Antibody replacements at a Yae1 domain protein

The target is the Essential protein Yae1 N-terminal domain-containing protein from Dialister sp.: MELQKYKTEGMQEGIEIGMKQGMEKGMEKGMEKGMEKGMEKKGRTVIMNLLKLNMPIDNIAAATESPIPYVKEIAREAGYSV

The starting binder is an antibody Fv: VH: QVQLQESGPGLVKPSETLSLTCTVSGGSITSIYYYWGWIRQPPGKGLEWIGSILHGRATYYNPSLKSRVTISVDTSKNQFSLKMNSMTAADTAVYYCARANVTLGSYSSDDESYPFDYWGQGTLVTVSS VL: QSALTQPPSVSGAPGQRVAISCTGSSANIGAGNNVHWYQQLPRTAPKLLIYGNNKRPSGVPDRFSGSQSGTSASLVITGLQPEDEADYFCQSYDKTLEAWVFGTGTKVTVL

Computed backbone of the complex, before any changes:
């Protein structure tokens, strides 16, 4: 009885520790991916808004910390001449 | 560490279509910081840029080849591919896939030149009549 | 007629200096496009050697240097080593051809 109790408590503790660690890892990974996706969407929206304000490509790239080829591609997709 | 590997047939008959695939490991082909390109080298000769794809969506082609070249991506396999129609003996070459790194470019939009920092090993394609 | 022209070959003894020119035009280097350089050892893929006219990637020895002036660029190898025997290519963009262009290539021979 006493040995069985320790065996059961050890198993429950191991399951609880494993579940907590798994949930923390999963939450960190999910938050990281969600932040990456949201930043890409926001970055594209800001670039589009600056294009509508007639900001030059170099200034848009500097202001948004974006690669120049990416800013040019967004401009082309929106019908600007680059 | 990024690695690129070409795959496809080494022999193509005249007038047929070449199809090559580049498998990329150690990095995403949809990154906005990299072009993924195809470059060829006839035996004993120089290098010719065929075309590149940026961000998995924007394609750029050498205008001398554009009428017969298509570059595409399969993001689920992290692969990009070359199709080249109407092959002739003049198209016999080693074909390389390579990554151009935008972060190694200048801050000027007048500079459209970007360096290829990683290359595949190359695959010889022979067009035999 | 290539957009970027290089001498077909140059040679030097071990420890010597060699220079490789890359001659362009107002449509490419002269338009503000940077020059990049590649080393291609026999039967291997090209390897990035110099980027942005004069910058070395990590792992490239400082005996390799690049420069650009006007419509031309130059790669200099000092302290020439036997392992430097290879083909060397410059690369830029040409706005008239609307293409990324490579130079005609230079074979470096170590005597």
């Amino acid at each position: 009885m006493e040995l069985q109790k320790y065996k059961t408590e050890g198993m429950q503790e191991g399951i609880e520790i494993g579940m907590k660690q798994g949930m923390e890892k999963g939450m960190e990974k999910g938050m990281e991916k969600g932040m990456e996706k949201g930043m890409e969407k926001k970055g594209r929206t800001v670039i589009m808004n600056l294009l509508k304000l007639n900001m030059p490509i170099d200034n848009i790239a500097a202001a948004t910390e974006s690669p120049i080829p990416y800013v040019k591609e967004i401009a082309r997709e929106a019908g600007y001449s680059v | 560490q990024v690695q690129l590997q070409e795959s496809g047939p080494g022999l193509v008959k005249p007038s047929e279509t070449l199809s090559l695939t580049c498998t990329v490991s150690g990095g995403s082909i949809t990154s906005i910081y990299y072009y993924w390109g195809w470059i060829r080298q006839p035996p004993g000769k120089g290098l010719e840029w065929i075309g590149s794809i940026l961000h998995g969506r924007a394609t750029y082609y050498n205008p001398s080849l554009k009428s017969r070249v298509t570059i595409s991506v399969d993001t689920s396999k992290n692969q990009f591919s070359l199709k080249m129609n109407s092959m002739t003996a003049a198209d016999t070459a080693v074909y390389y896939c390579a990554r151009a790194n935008v972060t190694l470019g200048s801050y000027s939009s007048d500079d459209e030149s970007y360096p290829f920092d990683y290359w595949g090993q190359g695959t010889l394609v022979t067009v035999s009549s | 007629q290539s957009a970027l022209t290089q001498p077909p070959s140059v040679s030097g003894a071990p420890g010597q200096r060699v220079a490789i020119s890359c001659t362009g035009s107002s449509a490419n280097i002269g338009a503000g496009n940077n020059v990049h350089w590649y080393q291609q050892l026999p039967r291997t893929a090209p390897k990035l050697l110099i980027y942005g006219n004069n910058k070395r990637p990590s792992g490239v020895p400082d005996r390799f240097s690049g420069s650009q002036s006007g419509t031309s660029a130059s790669l200099v190898i000092t302290g020439l080593q036997p392992e430097d025997e290879a083909d060397y290519f410059c690369q830029s963009y040409d706005k008239t051809l609307e293409a990324w262009v490579f130079g005609t290539g230079t074979k470096v021979t170590v005597l």

The site centres on target P67, I68, P69 and Y70, a largely nonpolar stretch bordered by charged residues such as D58, K72 and E73. VH Y35, L54, V102 and Y114 gather around target P69, while VH E112 forms a salt bridge with target K72. Binder residues are marked VH or VL, and numbering is sequential along each chain. All structures and binding effects here are computed predictions, not experimental results.

Q: Candidate 1 makes two VH replacements, A to G at position 58 and Y to M at position 107. The alanine rests against target E73, and the tyrosine grazes target D58 and I68. How does it fare?

A: It ranks far worse than the start, with no reliable pose. Glycine may loosen CDR-H2, but either replacement could be responsible.

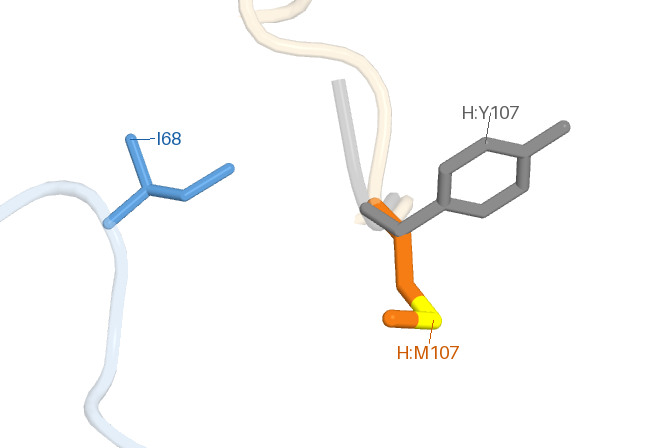
VH Y to M at position 107 is overlaid on the earlier pose near target I68, with the old side chain gray, the new orange and the target blue. Throughout, dashed lines are the polar contacts of just the one model drawn; the discussion ignores those that don't recur across predictions.

Q: Candidate 2 changes VH Y to H at position 35, in CDR-H1, where tyrosine lies against target P69. What follows?

A: Predicted affinity falls sharply, and the binder's placement is uncertain. The more polar histidine probably suits proline's hydrocarbon ring poorly.

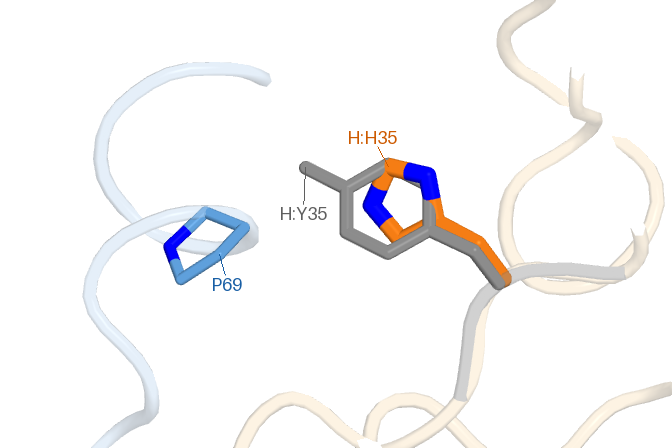
VH Y to H at position 35 is overlaid on the earlier pose beside target P69.

Q: Candidate 3 combines VH A to K at position 58 with V to I at position 102. The old residues touch target E73 and P69, respectively. What is the effect?

A: The pair ranks far worse and yields no dependable pose. Lysine could in principle pair with glutamate, but added bulk at either position may crowd the interface.

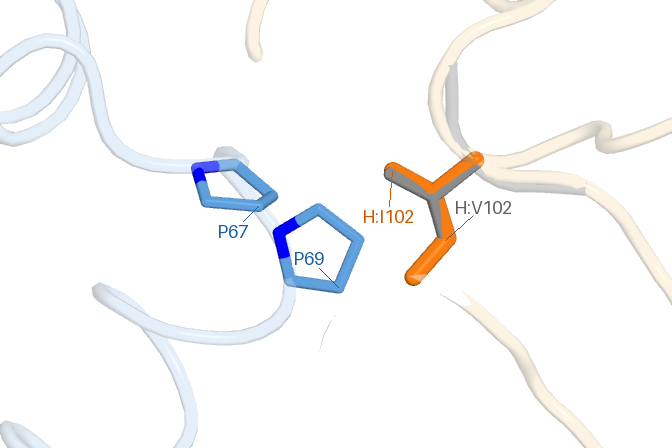
VH V to I at position 102 is overlaid on the earlier pose near target P67 and P69.

Q: Candidate 4 changes VH Y to E at position 60 and Y to F at position 114. The first tyrosine skims target E73 and R76, and the second presses on target P69. How does it rank?

A: It ranks worse, and its contacts are unresolved. Repulsion from target E73 is plausible, though the hydroxyl lost at VH 114 could also matter.

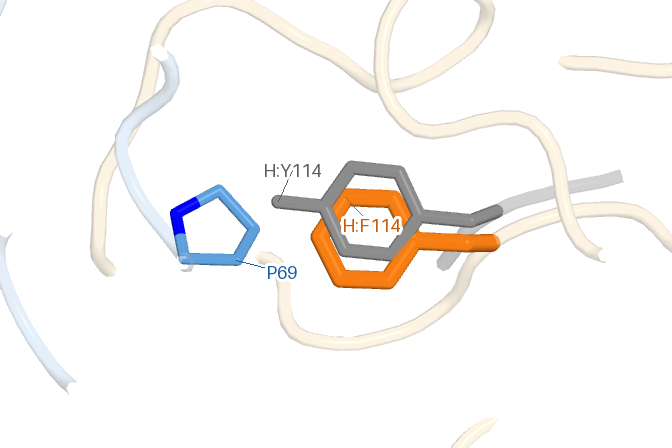
VH Y to F at position 114 is shown with target P69.

Q: Candidate 5 changes VH S to L at position 106, a CDR-H3 residue that only brushes target I68. What happens?

A: The replacement is expected to reduce affinity greatly. No trustworthy pose emerges, and so faint an original contact does not explain the loss.

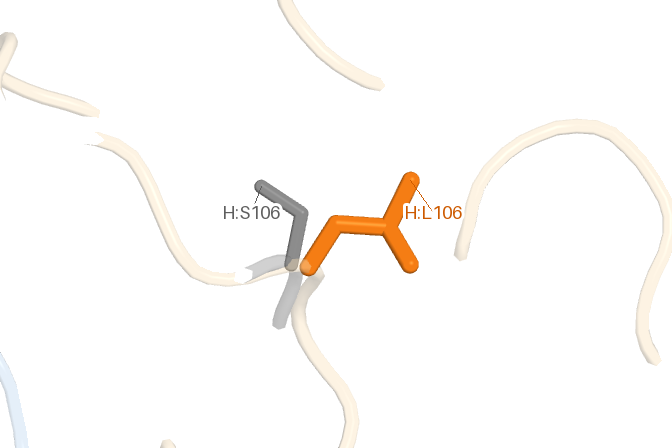
VH S to L at position 106 is overlaid on the earlier pose, with no target residue close enough to draw.

Q: Candidate 6 changes VH S to L at position 109. This serine nestles against target I57 and I68, makes backbone hydrogen bonds with D58 and K72, and also hydrogen bonds to D58. How does leucine compare?

A: Leucine ranks worse, without a settled pose. It lacks the hydroxyl and probably needs more room than this spot offers.

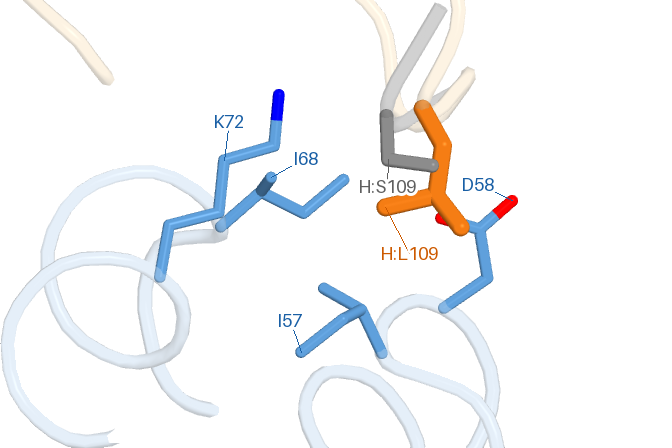
VH S to L at position 109 is overlaid on the earlier pose among target I57, D58, I68 and K72.

Q: Candidate 7 pairs VH Y to I at position 35 with Y to K at position 107. The former tyrosine contacts target P69, while the latter grazes target D58 and I68. What results?

A: Predicted affinity is about unchanged. Isoleucine still meets target P69, and lysine keeps the same marginal contacts. This suggests that VH 35 can work without an aromatic ring. The start remains the running best.

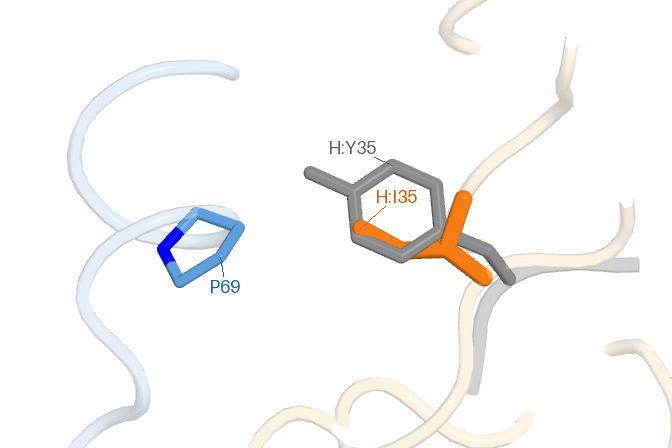
VH Y to I at position 35 is shown with target P69.

Q: Candidate 8 changes VH Y to H at position 35, against target P69, and S to Y at position 109, against target I57, D58, I68 and K72. Where does it land?

A: It ranks far worse and cannot be placed reliably. The histidine alone is already very costly, so the tyrosine's share is unclear.

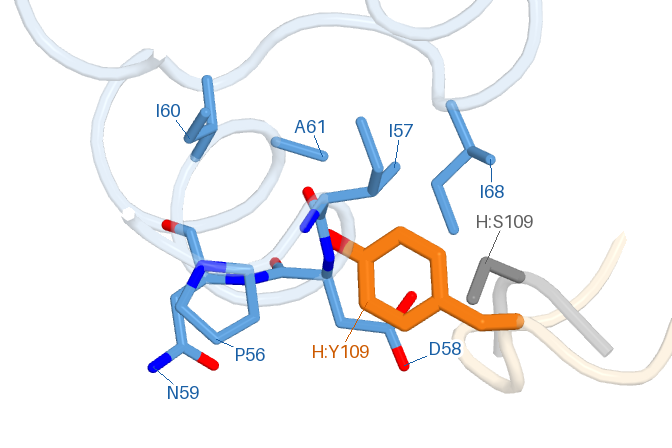
VH S to Y at position 109 is overlaid on the earlier pose near target residues including I57, D58 and I68.

Q: Candidate 9 changes only VH Y to D at position 60, where tyrosine lightly touches target E73 and R76. What is predicted?

A: Aspartate is expected to reduce affinity, and the pose is uncertain. As with glutamate in candidate 4, repulsion from target E73 may outweigh attraction to R76, or the tyrosine itself may be missed.

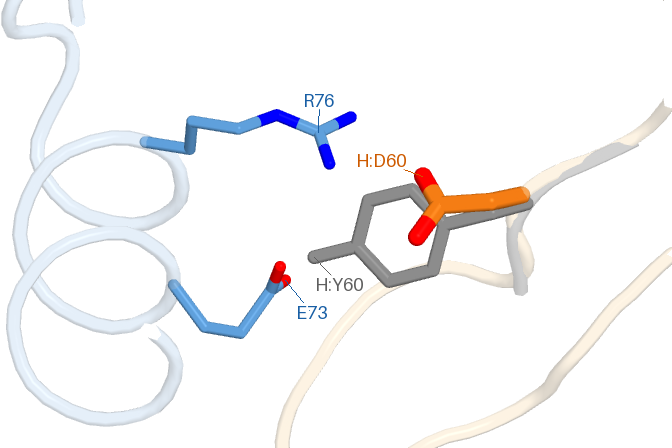
VH Y to D at position 60 is overlaid on the earlier pose near target E73 and R76.

Q: Candidate 10 changes VH I to G at position 32. This CDR-H1 isoleucine leans on target P67 and Y70. How does glycine do?

A: It ranks far worse, with no convincing pose. Removing the side chain probably sacrifices nonpolar packing and makes the loop more flexible.

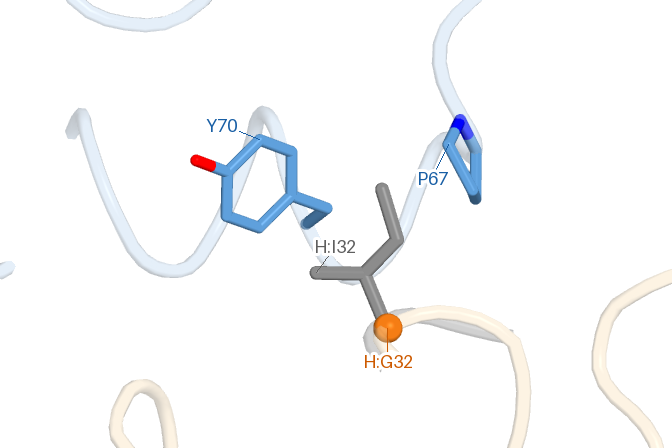
VH I to G at position 32 is overlaid on the earlier pose beside target P67 and Y70.

Q: Candidate 11 changes VH Y to G at position 107 and S to H at position 108. Both old residues make only glancing contact with target D58 and I68. What happens?

A: The pair is expected to enhance affinity, and both replacements enter the running best. The new contacts are just as faint and do not explain the gain. A change in CDR-H3 shape is possible, but neither replacement can be credited alone.

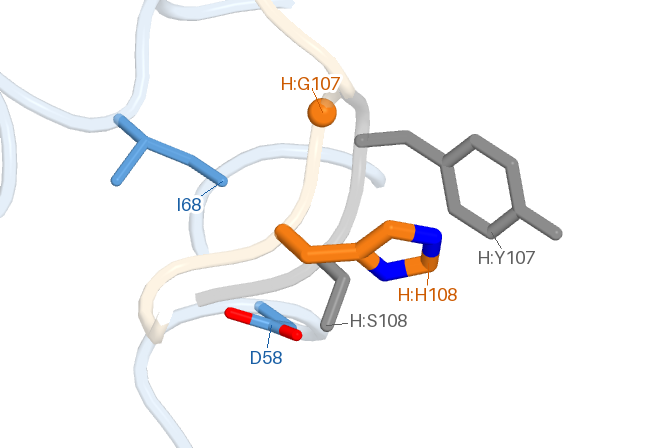
VH Y to G at position 107 and S to H at position 108 are shown with target D58 and I68.

Q: Candidate 12 changes VH H to S at position 108 and S to G at position 109. The histidine brushes target D58 and I68, while the serine contacts target I57 and I68 and hydrogen bonds with D58 and K72. How does it rank?

A: It ranks far worse than the running best and lacks a reliable pose. Losing the hydroxyl at VH 109 is a likely cost, although the reversal at 108 may contribute.

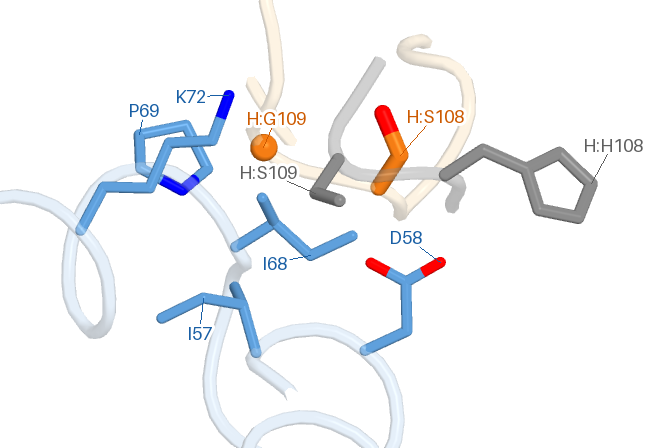
VH H to S at position 108 and S to G at position 109 are overlaid on the earlier pose near target I57, D58, I68, P69 and K72.

Q: Candidate 13 changes VH L to F at position 54, in CDR-H2, where leucine touches target P69. What is the result?

A: It ranks better and becomes the running best. Phenylalanine reaches target Y70 and E73 as well as P69, so its broad ring probably covers this surface more fully. Elsewhere, VH V102 gains target P67 and VH A58 leaves target E73. VH R57 loses a salt bridge with target E40 but escapes the like charge of target R44.

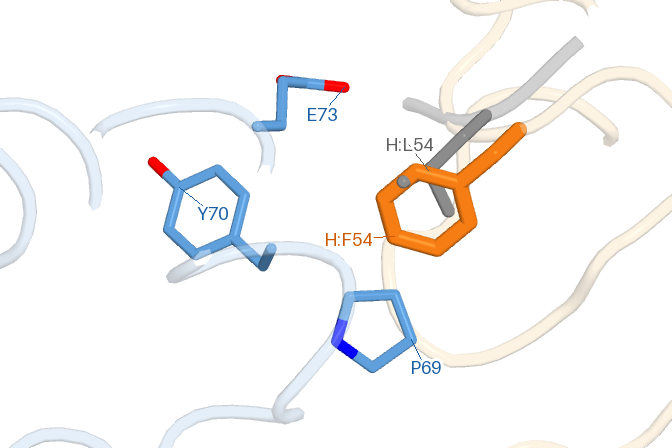
VH L to F at position 54 is shown with target P69, Y70 and E73.

Q: Candidate 14 changes VH Y to F at position 35 and D to R at position 110. The tyrosine sits on target P69, and the aspartate has no lasting target contact. What follows?

A: Together they are expected to enhance affinity, and both are carried forward. Phenylalanine stays on target P69, and arginine finds no steady partner. VH R57 leaves target E73 and nears R44 again, while VH V102 loses target P67. These contacts do not explain the gain. A less polar ring or distant attraction to the target's acidic residues might contribute.

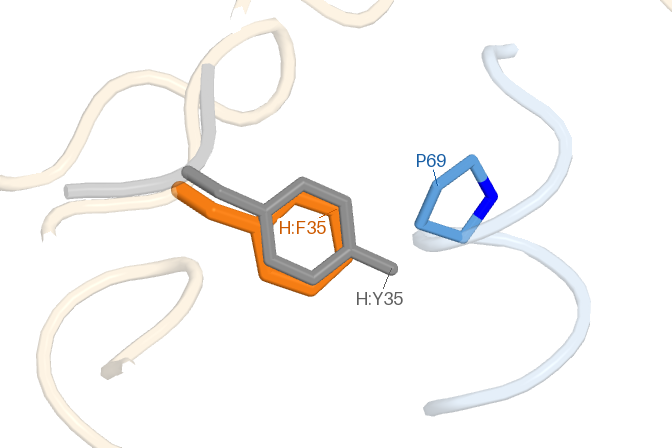
VH Y to F at position 35 is shown with target P69.

Q: Candidate 15 changes VH F to L at position 54, where the ring spans target P69, Y70 and E73. How does leucine fare in this setting?

A: It ranks far worse. Leucine keeps only target P69, although VH A58 regains target E73. This supports the inference that the ring's wider coverage matters.

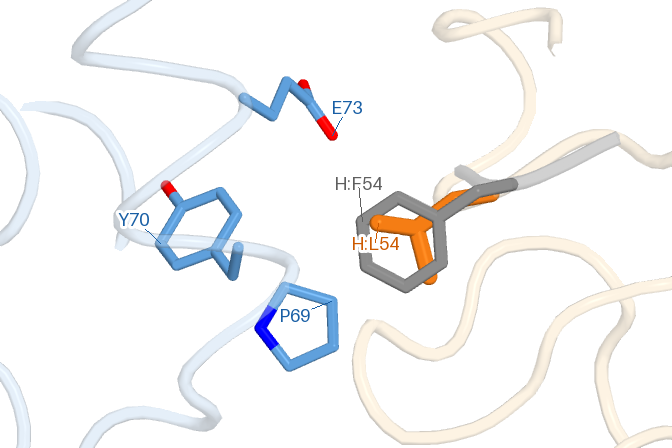
VH F to L at position 54 is shown with target P69, Y70 and E73.

Q: Candidate 16 changes VH I to T at position 32 and Y to W at position 114. The isoleucine contacts target P67 and Y70, and the tyrosine target P69. What is the effect?

A: The pair is expected to reduce affinity. Threonine keeps target Y70 but loses P67, while tryptophan stays on P69. The lost packing is a plausible cause, though tryptophan's bulk could also count.

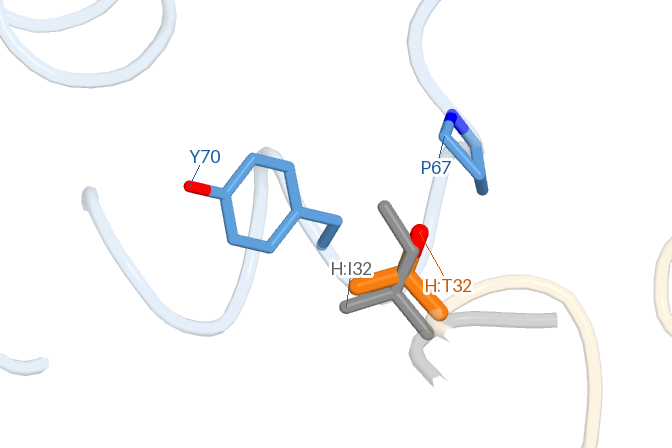
VH I to T at position 32 is shown with target P67 and Y70.

The overall best is candidate 14, which carries VH F35, F54, G107, H108 and R110 and ranks far better than the start: VH: QVQLQESGPGLVKPSETLSLTCTVSGGSITSIYYFWGWIRQPPGKGLEWIGSIFHGRATYYNPSLKSRVTISVDTSKNQFSLKMNSMTAADTAVYYCARANVTLGSGHSRDESYPFDYWGQGTLVTVSS VL: QSALTQPPSVSGAPGQRVAISCTGSSANIGAGNNVHWYQQLPRTAPKLLIYGNNKRPSGVPDRFSGSQSGTSASLVITGLQPEDEADYFCQSYDKTLEAWVFGTGTKVTVL

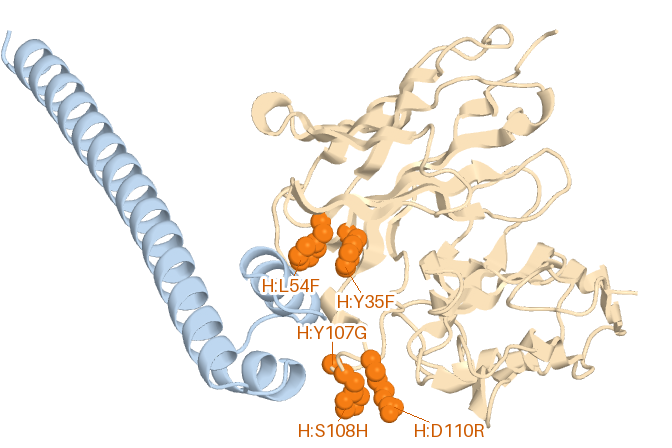
The final complex shows the target in pale blue and the binder in pale orange, with side chains that differ from the start as orange spheres.

The final interface is modelled with moderate confidence. The predictions favor nonpolar and aromatic side chains around target P69, supplied by VH F35, F54, V102 and Y114, with the clearest evidence for phenylalanine at 54. VH I32 and Y33 cover target P67, and the isoleucine also meets Y70. At the polar rim, the small VH S109 hydrogen bonds to target D58, and VH E112 pairs with target K72. VH H55 and R57 engage target E73 through a hydrogen bond and a salt bridge, while VH Y60 hydrogen bonds to target R76.

Within VH, the predictions also favor G107 with H108, and F35 with R110, each supported only as a pair. They argue against glycine at 32, histidine at 35, an acidic residue at 60, leucine at 106, and giving up the serine at 109.